# Reading an acid-rich antibody epitope, one substitution at a time

The target is a carboxypeptidase regulatory-like domain-containing protein from Rhodovulum, possibly just one domain of it. The binder is an antibody Fv. The site poses a mixed problem: several acidic side chains want positive or hydrogen-bonding partners, but they sit among prolines, a valine and a methionine that offer only greasy surface, with a few basic residues nearby. A binder has to satisfy charge without wasting the packing.

All structures and all effects on binding described here are computed by a prediction model; none has been measured in a laboratory.

Target sequence: MQTVVETKNPFDPNAGKYILASGSAQIDGQAFFRQKGGGVVTCAGEQVALAPATPYQQERIQIIYGSVEGGARTTAFGNVPPEIDSRAEAMSRKSVCDADGNFTFRGLAAGDYYVVTRAVWSIGGAPQGGLLSKRIRIRPGEKVRAIIN

Starting design: VH: DVQLQESGPSLVKPSQTLSLTCSVTGDSITSSSWSWIRKFPGNRLEYMGYVRYAGRTYYNPSLKSRISITRDTSKNQYYLDLNSVTTEDTATYYCANRKGEYWGQGTLVTVSA VL: DIVLTQSPATLSVTPGNSVSLSCRASQSDYIVVHWYQQKSHESPRLLIKATSMRVSGIPSRFSGSGSGTDFTLSINSVETEDFGMYFCQQDDEYSATFGGGTKLEIK

Structure prediction before any mutation:
Amino acid sequence: MQTVVETKNPFDPNAGKYILASGSAQIDGQAFFRQKGGGVVTCAGEQVALAPATPYQQERIQIIYGSVEGGARTTAFGNVPPEIDSRAEAMSRKSVCDADGNFTFRGLAAGDYYVVTRAVWSIGGAPQGGLLSKRIRIRPGEKVRAIIN
Amino acid sequence: DVQLQESGPSLVKPSQTLSLTCSVTGDSITSSSWSWIRKFPGNRLEYMGYVRYAGRTYYNPSLKSRISITRDTSKNQYYLDLNSVTTEDTATYYCANRKGEYWGQGTLVTVSA
Amino acid sequence: DIVLTQSPATLSVTPGNSVSLSCRASQSDYIVVHWYQQKSHESPRLLIKATSMRVSGIPSRFSGSGSGTDFTLSINSVETEDFGMYFCQQDDEYSATFGGGTKLEIK
């Protein structure tokens, strides 16, 4: 059972504009979810989003993971924020996880970011999902290697 | 899958209240926000308003004095009441989720003496 | 309130040709638009969300673009099933605004 928790911080179109700017920083990452039975499911084939870590986004991450730093969580239970504001959804960059669960974001300005993705699997015919996110602060020109789990 | 279906009268007299029901299956109405939209003759769409997860409502300012959107979570239904209708309220009425991903089939309501 | 102006009101095209439909907003603050198709006797169908994000299941011949006050829905190689009405929409926390629509019809 999921419980919708209203957010207090509205979307602010001015807060995260650095996601739109060009820079020389880069994130190379891999994302995967550890199942209860010990198996690992990567984000292969799933979309990866990069979003600015604005107050709006921080509150959403806090509601989902219980931490502003992100984490890993199944989709079945827990608190969820309201549907994302369409403008915030557009104020992001998109990538896709390759077959090994790897992804890249290039040309980034310095800033505070969330990587967001998921892994999907089945247990006994029942669909399952794992939500994955990590906060990454990037300095000008920095090339960051990240594991999201 | 989420499905929506409008129900209610197809004919309403001027000065009466237009009342419509949207029945939702495949999702709980407390898990999302739900809208009413109408299409006038001449193919113009108007967003009428919506009800949020916790029950708070938002209305188009042009309708604010006449519109009420409510819900019954035990029946998984939400409702439109539009007071004091005129012939200009003749339209096809749609229920939809807030993001416009799922729509009912629409119901034509004619306001005529 | 933001006013969305769609042009042209009617666009006649021979199947196989490409078209662009325009949506212009009255304000230049950061906004995004959504695009809907509505065929005769059908409910609206969401095609493009957040200006350029094609919805799952929508053919790749549909694309959206734009920024500021000017937004475009492009249809490459129009097919006979594409004829009908097209609406742009903008939303915020409190309301949504639709454009007046463009009718796409066979030439």

Numbering runs sequentially along each chain, so it won't match the usual antibody schemes. At the start, heavy R52 forms a salt bridge with target E6, heavy Y53 packs on V4 and P82, and heavy K99 reaches E83, I84 and S86. On the light chain, Y30 and V32 cover R87, while K49 pairs with E89.

## Heavy CDR-H2 and light CDR-L3

Step 1 is heavy A54P/light D91S. Predicted binding is weaker, and the baseline stays. Both positions only graze the target, at E6 and S86, before and after. The larger changes lie elsewhere: light K49 loses its salt bridge with E89, light M53 its packing there, and heavy K99 its hydrogen bond to the I84 backbone. Losing a charge pair on E89 probably costs more than the new heavy S33 bond to E83 returns.

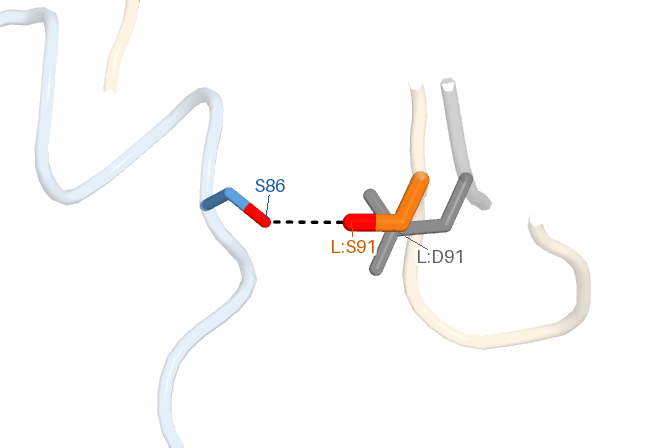
Light D91S beside target S86, with the old side chain in gray, the new one in orange and the target residue in blue. The close-ups each come from a single predicted structure, whose polar contacts are dashed; a bond that most other predictions lack is treated as absent in the text.

Step 2 tries heavy Y53R/light D91N. Predicted binding is far weaker, so the baseline is unchanged. Y53 had packed on V4 and P82 and bonded to the E83 backbone. The model can't settle on a placement for the variant, which leaves no new contacts to read. Swapping an aromatic ring for a charged chain beside V4 and P82 is a plausible cause, but D91N came along too.

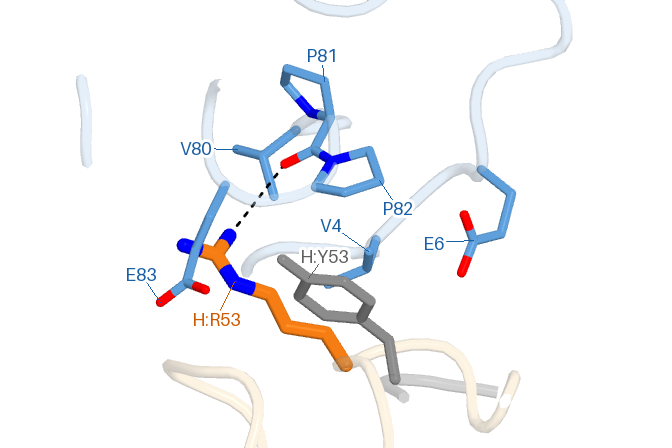
Heavy Y53R near target V4, E6, P82 and E83.

## Light CDR-L1, with CDR-L2 and heavy CDR-H2

With light Y30F/light M53Q, step 3 gives weaker predicted binding and isn't kept. F30 still packs on R87 and M91 and adds P13 and L20. Q53 merely grazes E89 and A90, where M53 had packed on E89. The thinner contact at E89 may matter, though the pair can't be separated here.

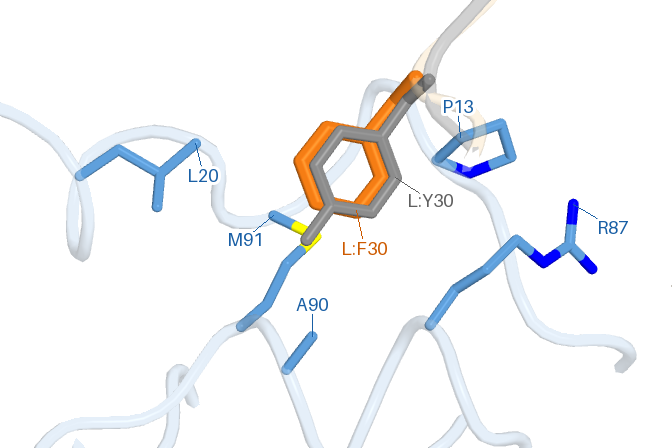
Light Y30F among target P13, L20, R87 and M91.

Step 4, heavy Y53H/light Y30Q, leaves predicted binding about the same, and the baseline stands. H53 bonds to and packs on E83 but gives up V4 and P82. Q30 trades its packing on R87 and M91 for P13 and a backbone hydrogen bond to R87. Heavy R52 loses its E6 salt bridge, while heavy S33 and light D91 gain bonds to E83 and S86. The gains and losses seem roughly to cancel.

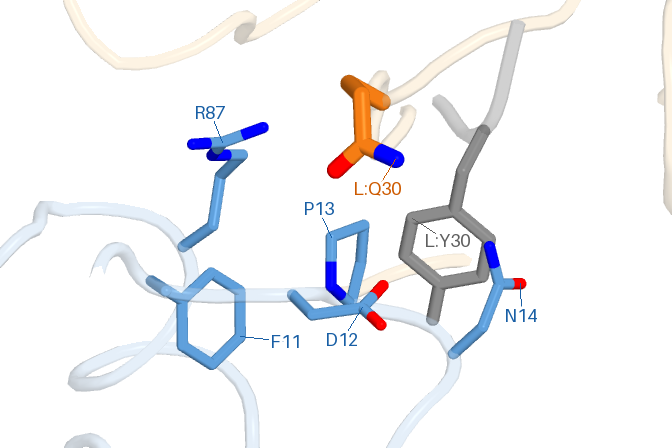
Light Y30Q near target P13 and R87, with the old binder laid onto the new pose.

## Heavy CDR-H1 meets CDR-H2

Step 5 pairs heavy S31Y/heavy R52L. Weaker predicted binding follows, so neither substitution is carried forward. Y31 now packs on V4, which S31 only brushed, but L52 has no steady contact in place of the salt bridge with E6. Leucine can't pair with an acid, a likely part of the loss. Heavy Y53 also drops its bond to the E83 backbone.

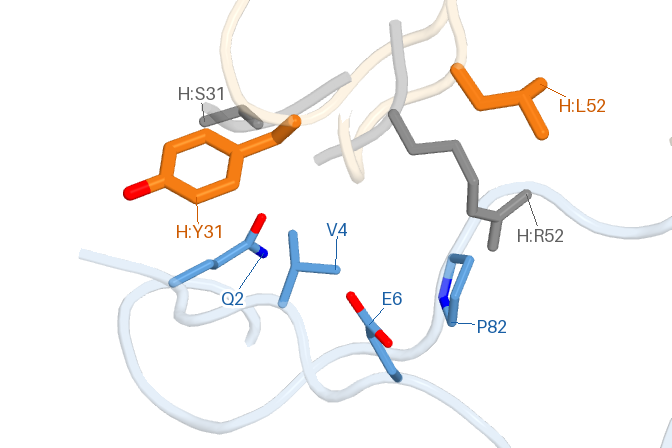
Heavy S31Y and heavy R52L near target V4, E6 and P82.

## Light CDR-L1 and the framework lysine

Step 6 is light Y30I/light K49H, and predicted binding is again weaker; the baseline holds. I30 packs on K17 and M91 but no longer on R87. H49 keeps a hydrogen bond to E89 in place of the salt bridge. Histidine is often uncharged, so it is probably a poorer partner for that acid than lysine.

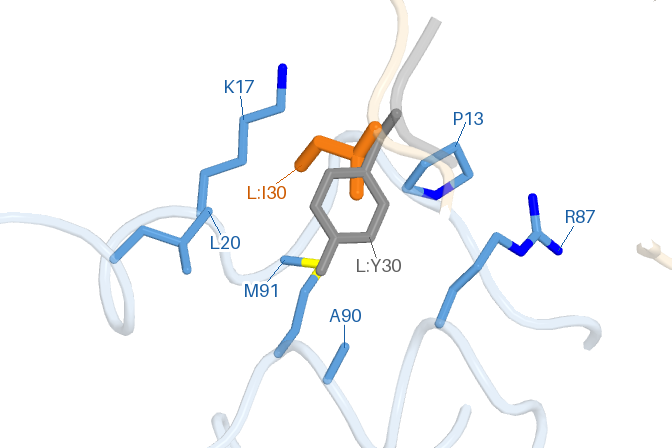
Light Y30I near target K17, R87 and M91.

## Heavy CDR-H2 and light CDR-L1 together

Step 7 combines heavy A54N/light Y30F. Predicted binding is stronger, and this becomes the new baseline. N54 hydrogen-bonds to and packs on E6, which A54 barely met. F30 shifts its packing from R87 and M91 to P13 and K17. The R52 salt bridge with E6 disappears, as does Y53's bond to the E83 backbone, yet Y53 now packs on E6. A polar side chain facing E6 plausibly helps, but the step doesn't isolate it from Y30F.

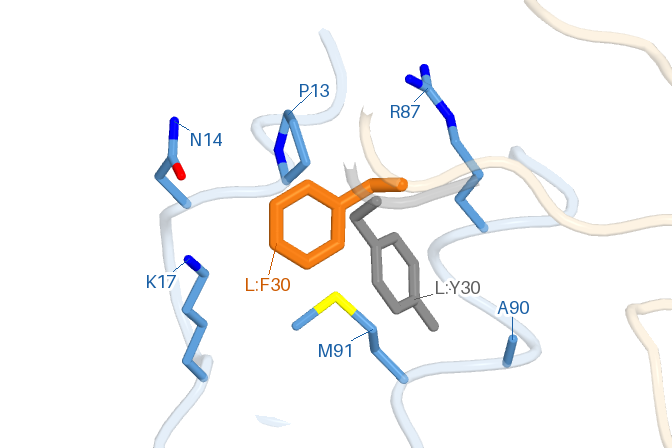
Light Y30F near target P13, K17, R87 and M91.

## Heavy CDR-H3 and its light-chain neighbours

Step 8 changes heavy K99R/light V32D. Predicted binding is far weaker, and the step 7 design remains the baseline. There K99 packs on E83, bonds to the I84 backbone and pairs with E89, while V32 packs on S86 and R87. The variant has no reliable pose. Arginine keeps the charge but is bulkier, and aspartate puts a charge where valine packed; either could be to blame.

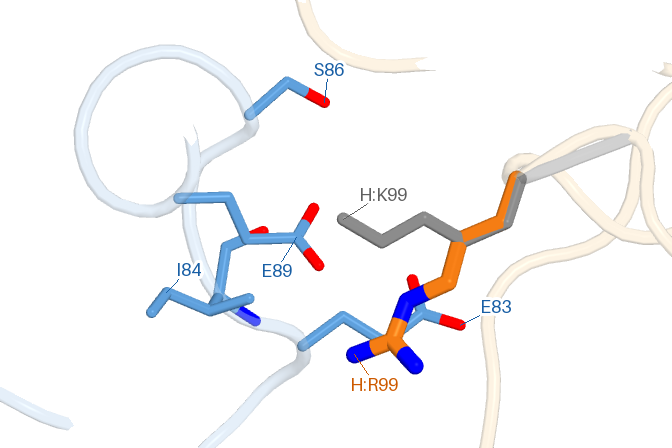
Heavy K99R near target E83, I84, S86 and E89, with the variant laid onto the earlier design's pose.

For step 9, heavy N54T/light F30A, predicted binding is also far weaker, and nothing changes in the baseline. N54 had its bond to E6, and F30 its packing on P13 and K17. No trustworthy placement emerges for the variant. Alanine is probably too small to replace phenylalanine's packing, but threonine's share is unknown.

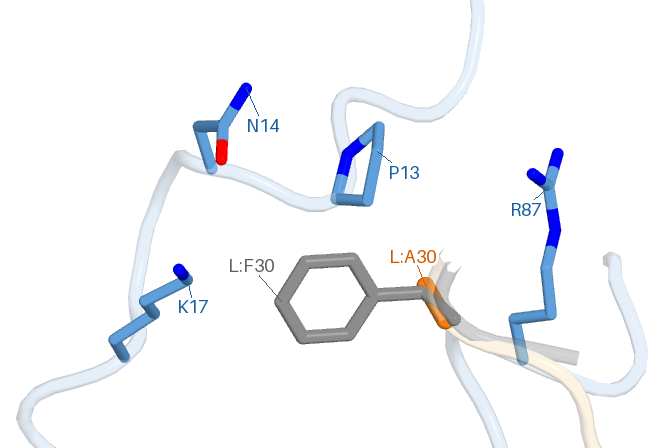
Light F30A near target P13, K17 and R87.

Step 10 substitutes heavy R98L/light D92A, with far weaker predicted binding; the baseline stays put. Both old side chains only skim the target, R98 at E83 and D92 at R87, and the variant can't be placed with confidence. Those slight contacts don't explain so large a drop, though each substitution does remove a charge opposite to that of its target neighbour.

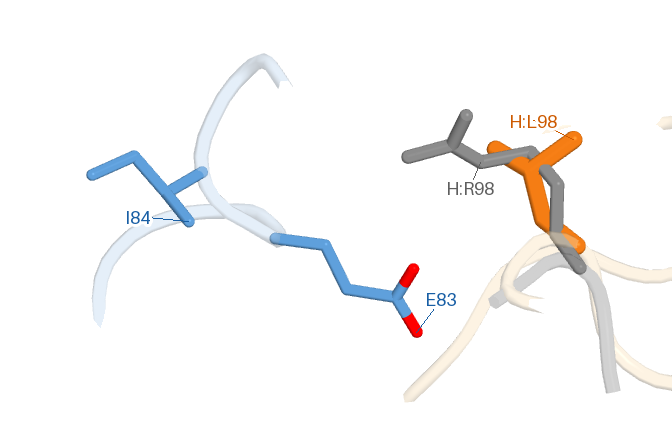
Heavy R98L near target E83 and I84.

## Heavy CDR-H1 and the light-chain centre

Step 11 brings heavy S31T/light V32N. Predicted binding is weaker, and the baseline is retained. T31 packs on V4, but N32 only touches S86, R87 and A90 lightly where V32 had packed. Heavy S33 gains two bonds to E83 and light D91 one to S86, while heavy N54 stops packing on E6. Polar asparagine is likely a poor substitute for valine's greasy contact.

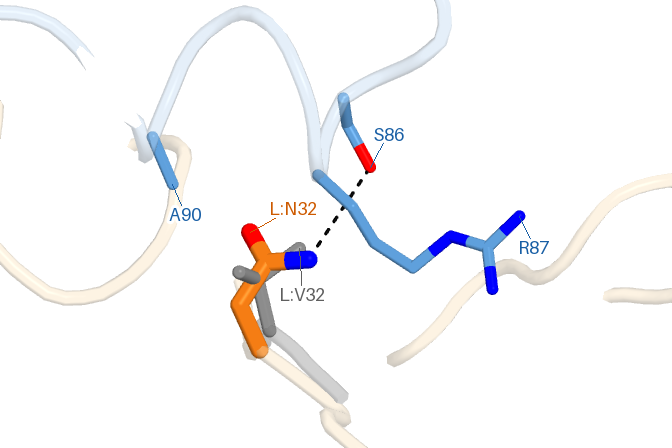
Light V32N near target S86, R87 and A90.

Step 12 makes heavy S31L/light M53Q. This time predicted binding is stronger, and the pair joins the baseline. L31 packs on Q2, and Q53 exchanges M53's packing on E89 and K94 for a hydrogen bond to the E89 backbone. The S33 and D91 bonds seen in step 11 appear here too, so they can't explain the gain alone. Leucine's larger greasy surface may contribute. M53Q also appeared in the weaker step 3, so its effect seems to depend on its surroundings.

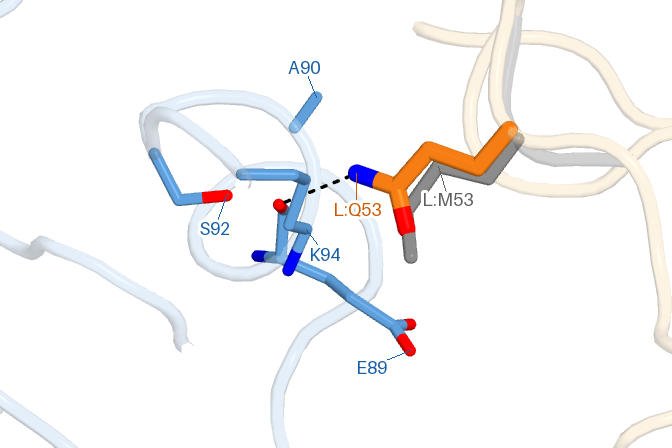
Light M53Q near target E89, A90, S92 and K94.

Step 13 tests heavy L31G/light K49T. Predicted binding is far weaker, leaving the baseline as it was. G31 hardly meets V4, and T49 makes no steady contact, ending the salt bridge with E89. The S33 bonds to E83 and K99's bond to the I84 backbone vanish as well. Threonine has no charge to offer E89, which is probably one of the costs.

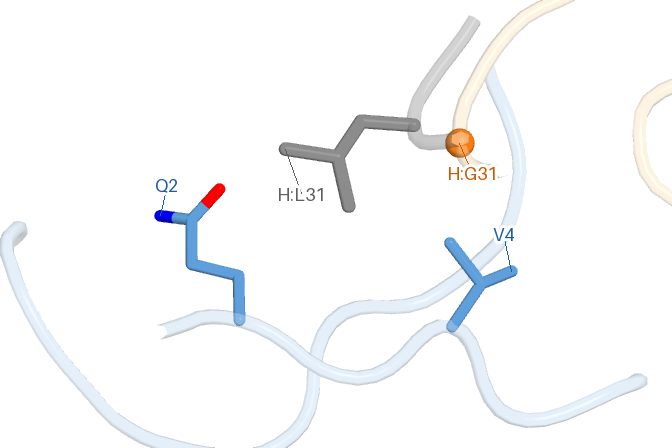
Heavy L31G near target Q2 and V4.

Next, step 14 introduces heavy S33G/light V32F, and predicted binding is far weaker; the baseline persists. G33 keeps the backbone hydrogen bond to E83 but loses the side-chain one, as glycine must. F32 packs on S86, R87 and A90, slightly more than V32 did. Yet K99 loses its bonds to I84 and S86, so added bulk at position 32 may disturb its neighbours.

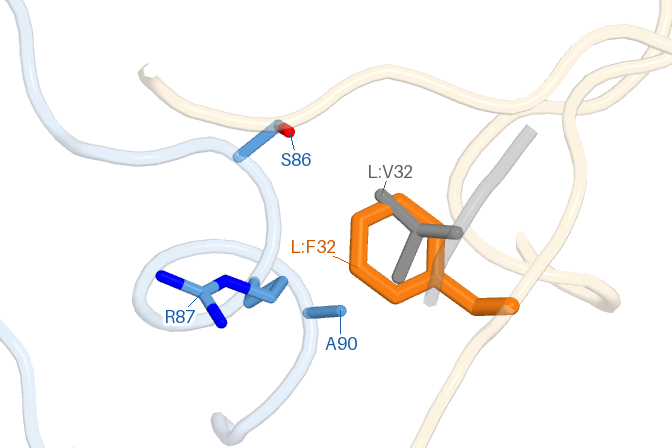
Light V32F near target S86, R87 and A90.

Step 15, heavy L31I/heavy S32W, leaves predicted binding about the same, so the baseline is kept. I31 packs on V4 rather than Q2, and W32 packs on E83, which S32 barely reached. Isoleucine is as greasy as leucine and of similar size, which fits the small effect.

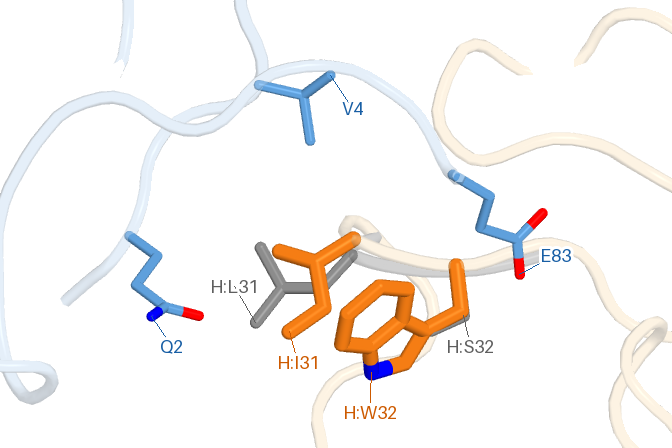
Heavy L31I and heavy S32W near target Q2, V4 and E83.

Step 16 applies heavy L31D/light F30L. Predicted binding is far weaker, and the baseline does not move. D31 packs on V4 instead of Q2, while L30 keeps only P13 out of F30's contacts with F11, P13, R87 and M91. A negative charge at heavy 31 probably sits badly on an acid-rich surface, though the lost packing at light 30 may count too.

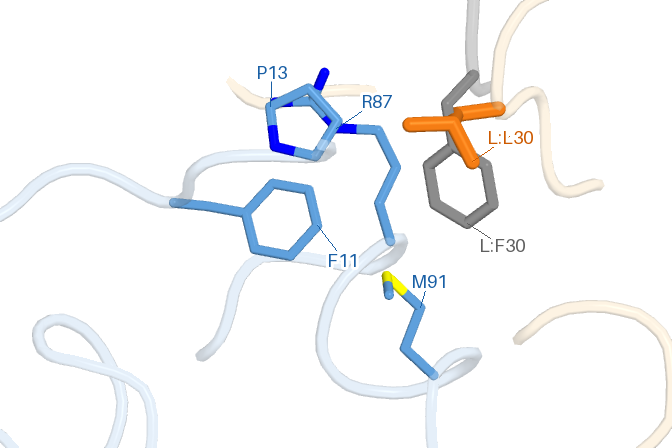
Light F30L near target F11, P13, R87 and M91.

## Light CDR-L1 and CDR-L3 together

Step 17 is light F30D/light E93D. Predicted binding is stronger, and both substitutions enter the baseline. D30 keeps P13 and makes a backbone hydrogen bond to R87, but gives up packing on F11, R87 and M91. D93 packs on D85, still an unfavorable pairing of like charges. Elsewhere heavy R98 gains a salt bridge with E83 and light Q53 a bond to S92, while K99 stops packing on E83. An acid near basic R87 is a reasonable part of the explanation, but E93D isn't separated from it.

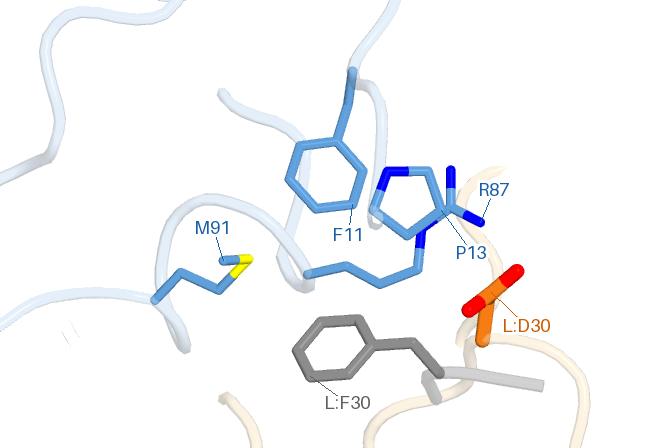
Light F30D near target F11, P13, R87 and M91.

The step 17 design is the overall best, with predicted binding far stronger than the start. It carries heavy S31L/heavy A54N/light Y30D/light M53Q/light E93D.

Final design: VH: DVQLQESGPSLVKPSQTLSLTCSVTGDSITLSSWSWIRKFPGNRLEYMGYVRYNGRTYYNPSLKSRISITRDTSKNQYYLDLNSVTTEDTATYYCANRKGEYWGQGTLVTVSA VL: DIVLTQSPATLSVTPGNSVSLSCRASQSDDIVVHWYQQKSHESPRLLIKATSQRVSGIPSRFSGSGSGTDFTLSINSVETEDFGMYFCQQDDDYSATFGGGTKLEIK

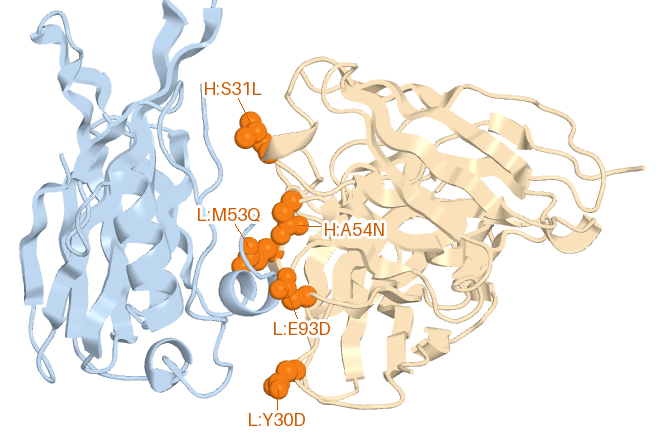
The whole final complex, with the target in pale blue, the binder in pale orange and the side chains that differ from the start as orange spheres.

## What this target wants from a binder

The predictions favor basic side chains facing the acids: heavy K99 near E83, I84 and S86, heavy R98 at E83, and light K49 at E89. Every step that replaces one of them is weaker, though always with a partner substitution. Heavy R52 is less clear: R52L falls in a weaker step, yet the design improves in step 7 without its salt bridge.

At E6, heavy N54 looks useful, while proline and threonine there both fall in weaker steps. Heavy Y53 suits the V4 and P82 patch; histidine roughly holds in combination, and arginine is best avoided. Heavy 31 favors leucine or isoleucine over glycine, aspartate, threonine or tyrosine. Heavy S33 is worth keeping for E83.

On the light chain, V32 seems to need a compact greasy side chain, since aspartate, asparagine and phenylalanine all accompany losses. Position 30 is more forgiving: tyrosine, phenylalanine and aspartate each serve in a baseline, whereas alanine, leucine and isoleucine appear only in weaker steps. D91 is best left alone, and Q53 works in the later background. The acid at light 93 still faces D85, and no step tries a neutral or basic residue there, so that question stays open.